Side chains at a nanobody's interface with an ArsR family regulator

The target is an ArsR family transcriptional regulator from Methanosarcinaceae, or possibly one domain of it. Its site combines a helix bearing aromatic side chains, the loop before that helix, and a nearby asparagine and proline.

Target sequence: MTEGIDELDAYFAQREEPSEERTVKQEHIMMEKIAINPARRKILRIVGIYGKSPEQLKEESELSDFFFKYHMDLLLGENILKLEEGTYRLTKIGIGMHDSVC

Starting nanobody (VHH) sequence: EVQLVESGGGLVQPGGSLRLSCAASGRTIDNYLMAWYRQAPGKGRELVAGIIDERYTKYADSVKGRFTISRDNAKNTLYLQMNSLRPEDTAVYYCAAVNIDDVVGGGDKPDEFDYWGQGTLVTVSS

Predicted starting complex, target first:
């Protein structure tokens, strides 16, 4: 697998094996950490139910290239956003997160 | 509640190298954007380099290819490796930190950083 070795990447590599409370607890902690960040919340609001092109999302987010890449890589890597036919859209997980923070 | 202390500054000849360290205490720096700034006499502070982790680094154009920012979270320490030093690199170098969750903008302006070290002087001269 080409996944990284940090704690978050290791957790997601194991996510289809929910046999212990500790694994579920680790996933909840990580999703809360992702959702608490104001820039990521803003990105979710902008994408919304209609989706956004990469250019529009970048512009409306008001983030530097540096932070935009950081946050988008995280949201895409955690399957909160997806890119479909040139449009960023919320995944099923992303819709749940959007509804809880927006 | 985060305290930053720089070290490693000194006098060096043009073409030389120095490695700066910034020891953090009070909290671990795992979720922090860390940066090096410098201030030459009579000038404002300018960004030298920033890091979230090894995959997300940025550099001022004037130092690209010569300076490398890195961090060691186990030692709670930020580093700046400075190679091929020039007289115009002469400045006081400052370590700066801010929790990533408190940054909503570019993360490249001094007023976005909450914690600062005292600075360490680097002089590049014959």
């Amino acid at each position: 697998m080409t996944e990284g070795i940090d704690e978050l990447d290791a957790y997601f590599a194991q996510r289809e094996e929910p046999s212990e409370e500790r694994t579920v607890k680790q996933e909840h902690i990580m999703m809360e950490k992702i959702a608490i960040n104001p820039a990521r919340r803003k990105i979710l609001r902008i994408v919304g139910i209609y989706g956004k092109s990469p250019e529009q999302l970048k512009e409306e987010s008001e983030l530097s290239d540096f932070f935009f890449k950081y946050h988008m890589d995280l949201l895409l890597g955690e399957n909160i956003l997806k890119l479909e036919e040139g449009t960023y859209r919320l995944t099923k997980i992303g819709i749940g997160m959007h509804d809880s923070v927006c | 509640e985060v305290q930053l202390v720089e070290s490693g500054g000194g006098l060096v000849q043009p073409g030389g190298s120095l490695r700066l360290s910034c020891a953090a205490s009070g909290r671990t720096i795992d979720n922090y954007l860390m940066a090096w700034y410098r201030q030459a006499p009579g000038k404002g502070r300018e960004l030298v380099a920033g890091i979230i982790d090894e995959r997300y680094t940025k550099y001022a154009d004037s130092v690209k290819g010569r300076f490398t920012i890195s961090r060691d979270n186990a030692k709670n320490t930020l580093y700046l490796q400075m190679n091929s030093l020039r007289p115009e690199d002469t400045a006081v170098y400052y370590c700066a930190a801010v929790n990533i969750d408190d940054v909503v903008g570019g993360g490249d302006k001094p007023d976005e950083f909450d914690y600062w070290g005292q600075g360490t002087l680097v002089t590049v001269s014959s």

Numbering runs sequentially along each chain, without an antibody scheme. On the target, the helix presents F66, F67, K69, Y70 and D73, the loop holds E62 to S64, and the neighbouring patch spans I36 to P38.

All structures and binding outcomes here are computed predictions, with nothing measured in the laboratory. Each mutant alters the binder and is compared with the current lead, the best design so far. Its substitutions carry forward only if it takes the lead.

1. Is L to V at position 33, a CDR1 residue resting against target F66 and F67, a gain or a loss for binding? A predicted gain, and this mutant becomes the current lead. Valine keeps only the F67 contact, while binder I100 now meets that ring too. The shorter side chain may let CDR3 settle closer, though this need not mean that smaller is always better.

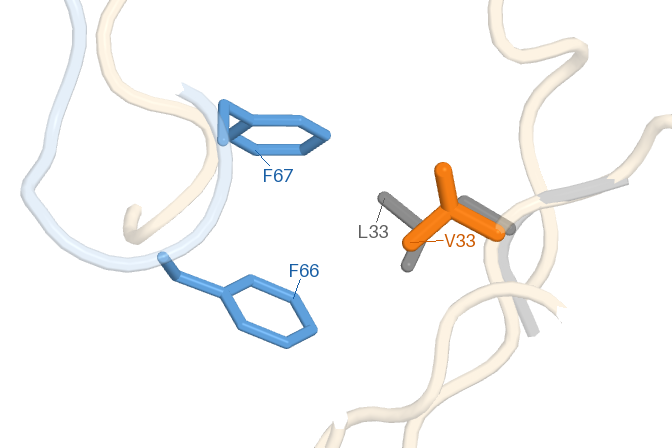
L to V at position 33 beside target F66 and F67, with the old side chain gray, the new one orange and target residues blue. In every panel, a dashed line is a polar contact in that particular model; the text counts only contacts that most of the models share.

2. Binder Y56 lies against target K69, Y70 and D73 and hydrogen-bonds to D73, while binder G107 grazes target F67. Do Y to G at position 56 and G to L at position 107 together enhance affinity, reduce it or leave it alone? They sharply reduce predicted affinity. No reliable bound arrangement emerges. Losing tyrosine's ring and hydroxyl is a plausible cause, but the leucine may contribute.

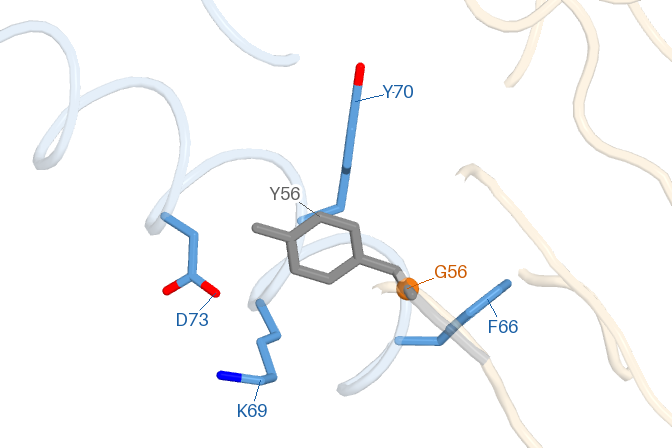
Y to G at position 56, overlaid on the earlier pose, with target F66, K69, Y70 and D73.

3. Binder D101, in CDR3, hydrogen-bonds to target N37. What happens with D to T at position 101? Predicted binding deteriorates greatly. Threonine only brushes target N37 and P38, suggesting that its hydroxyl cannot replace the carboxylate as a partner for the asparagine amide.

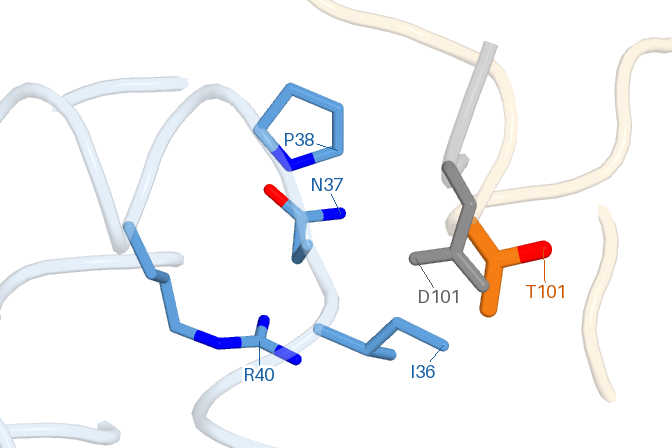
D to T at position 101, with target I36, N37, P38 and R40.

4. Binder I52, in CDR2, nestles against target F66, F67 and Y70. Would I to F at position 52 mature affinity? No, it severely erodes predicted affinity. The mutant cannot be placed on the target with confidence. A rigid ring may be too bulky for the space among three aromatic side chains.

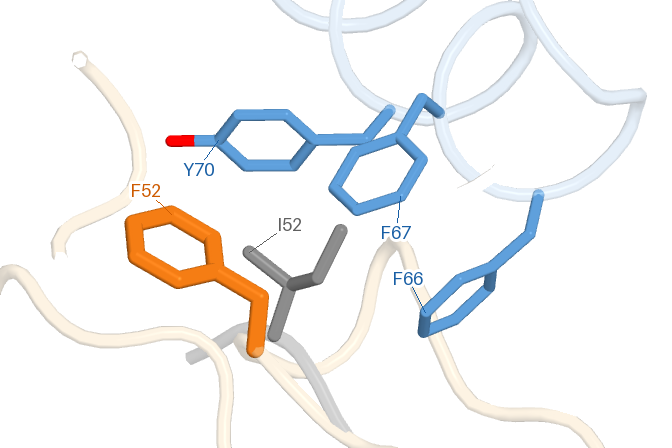
I to F at position 52, overlaid on the earlier pose, with target F66, F67 and Y70.

5. What follows from D to S at position 101, which replaces the binder aspartate bonded to target N37? Modelled binding becomes weaker. Serine makes only glancing contact with target N37 and P38, and is probably too short to preserve the hydrogen bond.

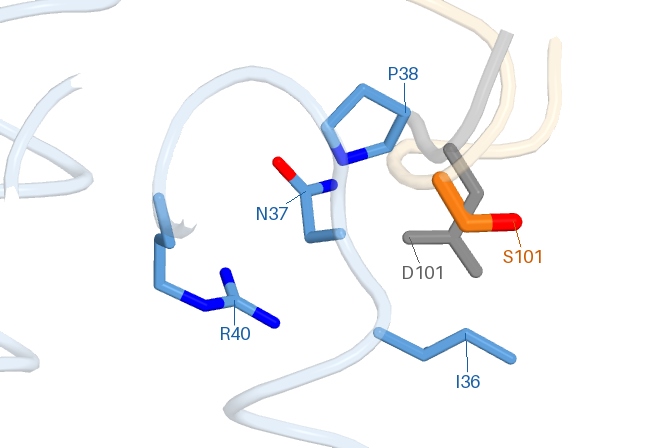
D to S at position 101, with target I36, N37, P38 and R40.

6. Binder V33 and V103 both touch target F67. Is V to I at position 33 with V to A at position 103 a gain, a loss or neutral? A large predicted loss. Both new residues still reach F67, but binder I100 leaves that ring and binder D101 loses its bond to target N37. The pair may unsettle CDR3, and neither substitution can be blamed alone.

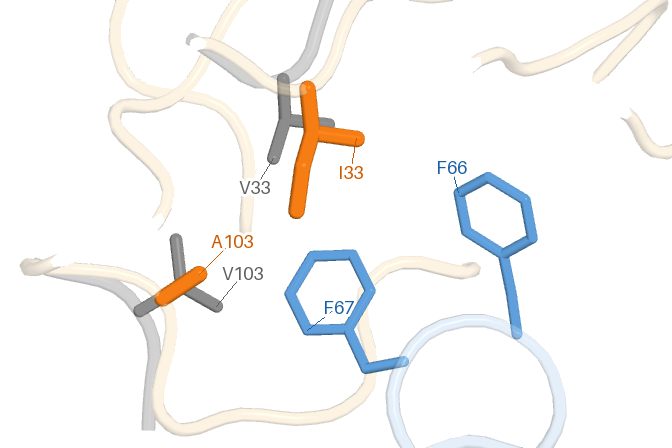
V to I at position 33 and V to A at position 103, with target F66 and F67.

7. Does V to Y at position 33, where valine touches only target F67, help or hurt binding? It helps greatly in the prediction, and this mutant becomes the current lead. Tyrosine contacts both target F66 and F67, although binder G106 loses its backbone bond to target S64. Packing a ring against two phenylalanines probably outweighs that cost.

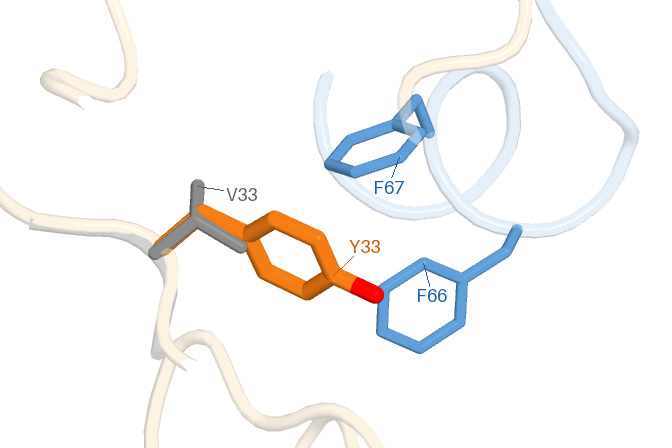
V to Y at position 33, with the old binder overlaid on the new pose beside target F66 and F67.

8. Binder K58, in CDR2, lies against target F66. How would you classify K to V at position 58? As affinity-reducing, by prediction. Valine still touches F66, and contacts appear from binder Y56 to target K69 and from binder I100 and D101 to target N37. These additions do not explain the decline, though lysine's long, flexible chain may fit the ring better.

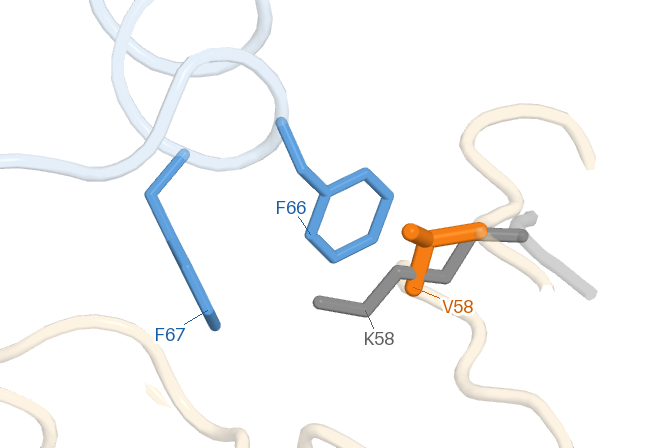
K to V at position 58, with target F66 and F67.

9. Binder D30 sits near the like charge of target D6, and binder D108 has no lasting target contact. What happens with D to S at position 30 plus D to F at position 108? Binding is expected to deteriorate. Serine finds no steady partner, while phenylalanine meets target S64 and F66. Binder I100 and D101 gain contacts with target N37, and binder G106 bonds to target S64. The richer interface leaves the loss unexplained.

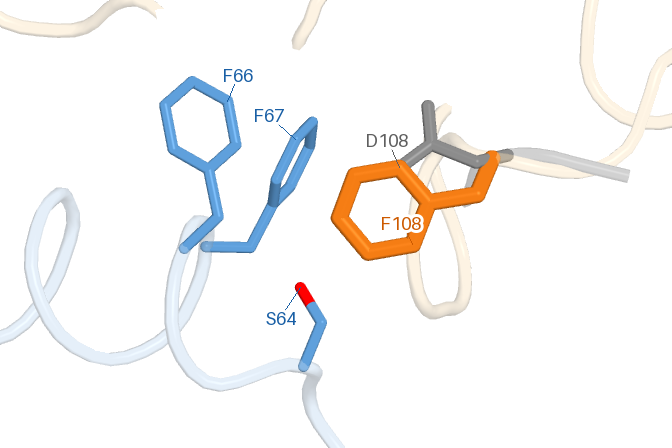
D to F at position 108, with target S64, F66 and F67.

10. Binder D30 is near target D6, and binder I52 touches target F66, F67 and Y70. Would D to R at position 30 with I to M at position 52 mature affinity? No, computed affinity falls steeply. Arginine forms no stable contact, and methionine reaches the same rings, but binder I100 loses target F67. Isoleucine's branched shape may matter, although this pair does not isolate it.

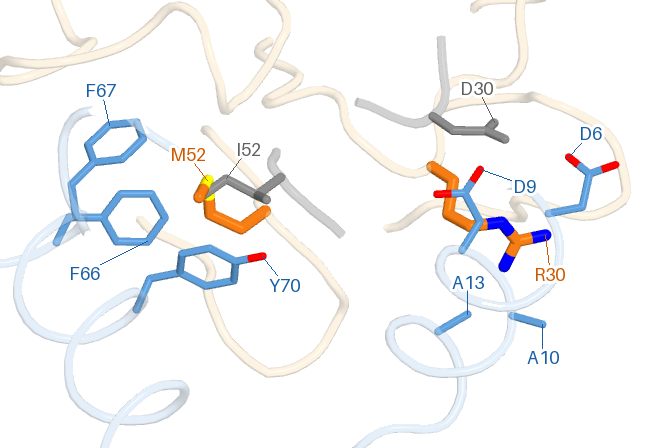
D to R at position 30 and I to M at position 52, with target residues including D6, F66, F67 and Y70.

11. What is the consequence of K to W at position 58, where lysine leans on target F66? Predicted binding weakens. Tryptophan keeps that contact but the binder shifts, bringing its Y56 against target K69 and its I100 backbone into a bond with target N37. Accommodating the large ring may force a less favorable fit.

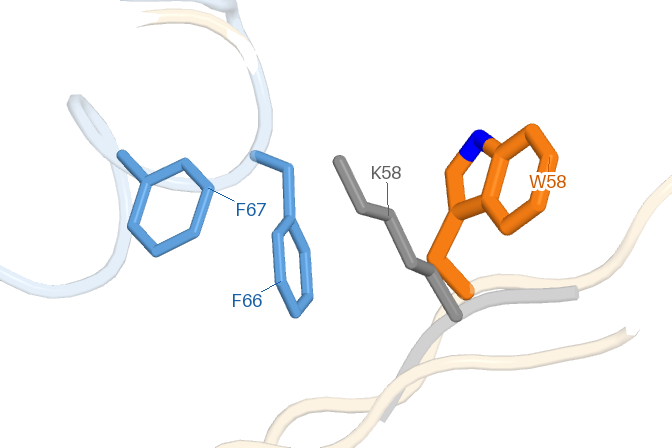
K to W at position 58, with target F66 and F67.

12. Binder Y33 spans target F66 and F67. Would you call Y to M at position 33 a gain, a loss or neutral? A large loss in modelled binding. Methionine touches both rings and binder Y56 gains target K69, while binder I100 trades target F67 for a backbone bond to target N37. A flexible chain apparently cannot stand in for a flat aromatic face.

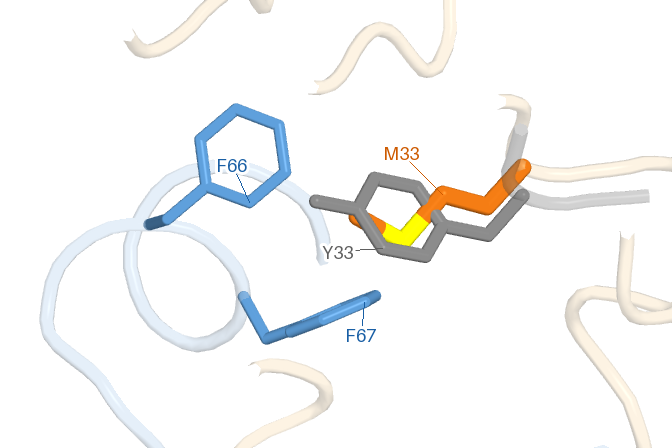
Y to M at position 33, with target F66 and F67.

13. Binder N31, in CDR1, touches target I5. Is N to D at position 31 a gain or a loss? Seemingly neither, as predicted binding is about the same and the current lead stays. Aspartate forms a salt bridge with target K33, and binder D101 meets target P38. The charge pair may only repay the lost contact and the cost of shedding water.

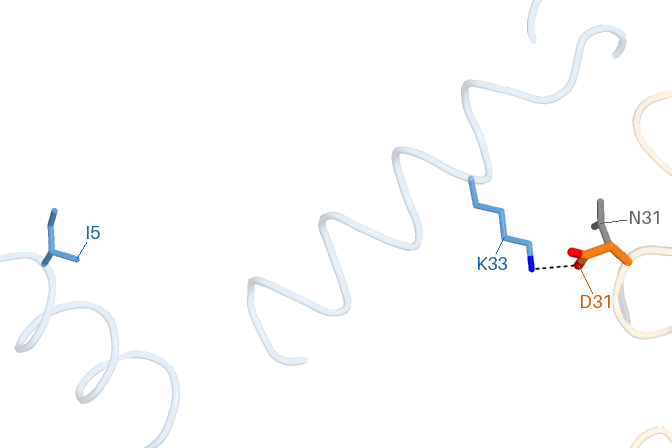
N to D at position 31, with target I5 and K33.

14. Does K to F at position 58, replacing the lysine against target F66, enhance affinity, reduce it or neither? It strongly reduces predicted affinity. Phenylalanine still meets F66, and binder G106 regains its bond to target S64, so the contacts offer no clear cause. Since valine and tryptophan also fall short, lysine's charge or flexibility probably matters.

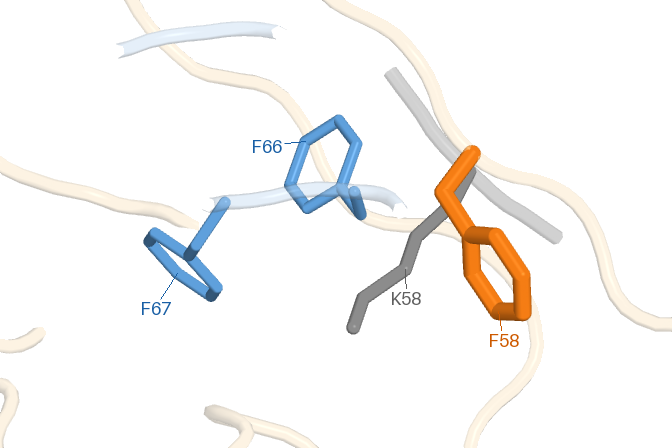
K to F at position 58, with target F66 and F67.

15. Binder D30 neighbours target D6, and binder Y33 covers target F66 and F67. What happens with D to S at position 30 and Y to L at position 33? Computed binding deteriorates markedly. Serine has no steady partner, and leucine reaches only F66. Losing the aromatic ring is the likelier cause given mutant 12, but the serine is never tested alone.

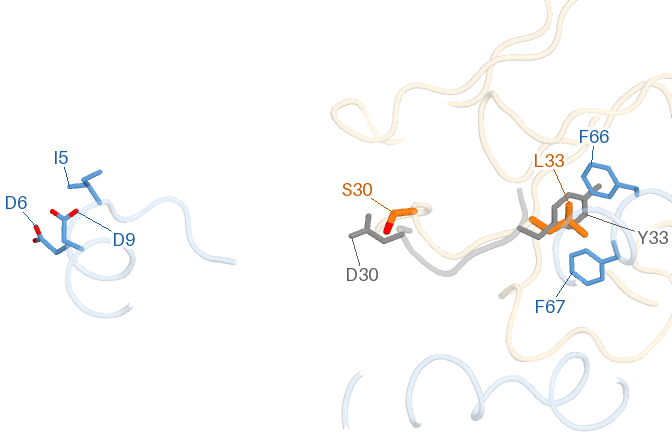
D to S at position 30 and Y to L at position 33, with target I5, D6, D9, F66 and F67.

16. Binder G106, in CDR3, skims target E62, S64 and F67. Is G to Y at position 106 affinity-maturing? No, it erodes predicted affinity. Tyrosine makes the same faint contacts, so it may cost the loop glycine's flexibility without adding useful packing.

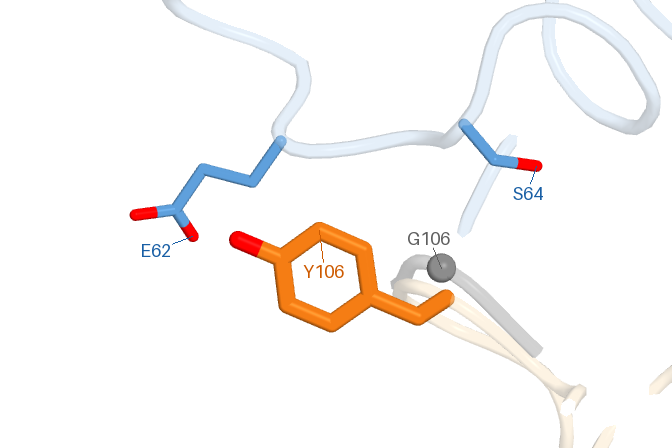
G to Y at position 106, with target E62 and S64.

17. What does D to A at position 101 do to binding, given the aspartate's hydrogen bond to target N37? Binding is predicted to weaken. Alanine barely reaches target N37 and P38. As with threonine and serine, the missing bond is the likely reason.

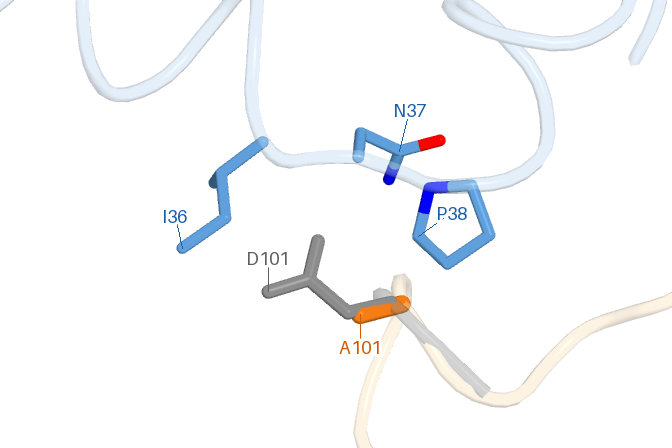
D to A at position 101, with target I36, N37 and P38.

18. Binder T57 grazes target F66, and binder G105 lightly touches target E62, L63, S64 and F67. Is T to L at position 57 with G to T at position 105 a gain, a loss or neutral? A predicted gain, and both substitutions enter the current lead. Leucine still only grazes F66, whereas the threonine backbone hydrogen-bonds with target S64, including its backbone. Binder G106 also bonds to S64, and binder I100 exchanges target F67 for a backbone bond to target N37. Firmer anchoring of CDR3 is plausible, but the credit belongs to the pair.

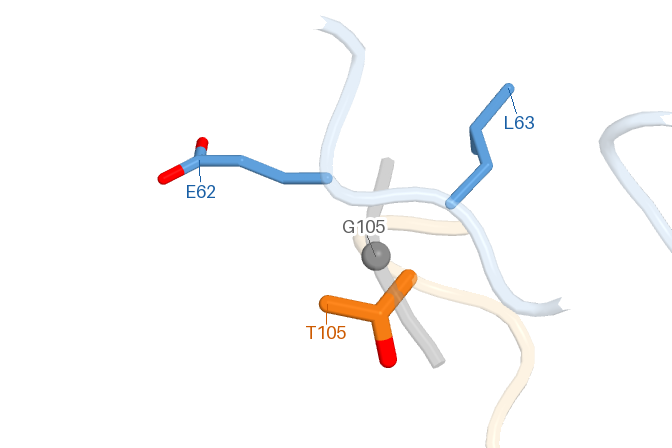
G to T at position 105, with target E62 and L63.

Mutant 18 is the best design overall and is predicted to bind far better than the start, with a confidently modelled interface. It carries L to Y at position 33, T to L at position 57 and G to T at position 105.

Final sequence: EVQLVESGGGLVQPGGSLRLSCAASGRTIDNYYMAWYRQAPGKGRELVAGIIDERYLKYADSVKGRFTISRDNAKNTLYLQMNSLRPEDTAVYYCAAVNIDDVVTGGDKPDEFDYWGQGTLVTVSS

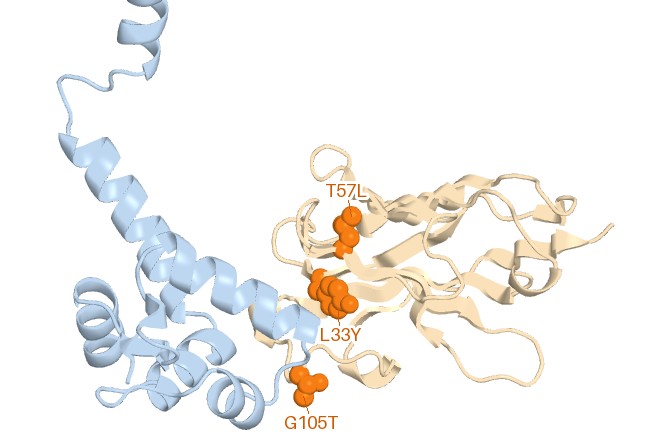
The final complex, with the target pale blue, the binder pale orange and side chains that differ from the start as orange spheres.

The predictions favor a binder that fits closely around target F66, F67 and Y70. On the binder, that means aromatic tyrosine at 33, branched isoleucine at 52 and long, charged lysine at 58, with V103 also touching target F67. Hydrogen bonds surround this core: binder Y56 to target D73, the binder's D101 carboxylate and I100 backbone to target N37, and the binder's T105 and G106 backbone to target S64. The preferences at binder positions 56, 57, 103 and 105 rest on paired substitutions and are less certain.

The predictions disfavor giving up the binder's ring at 33, placing phenylalanine at 52 or tyrosine at 106, using hydrophobic residues at 58, and putting small neutral ones at 101. Extra contacts or an added salt bridge do not by themselves improve predicted binding, and this aromatic site rewards a new ring at only one of the positions tried.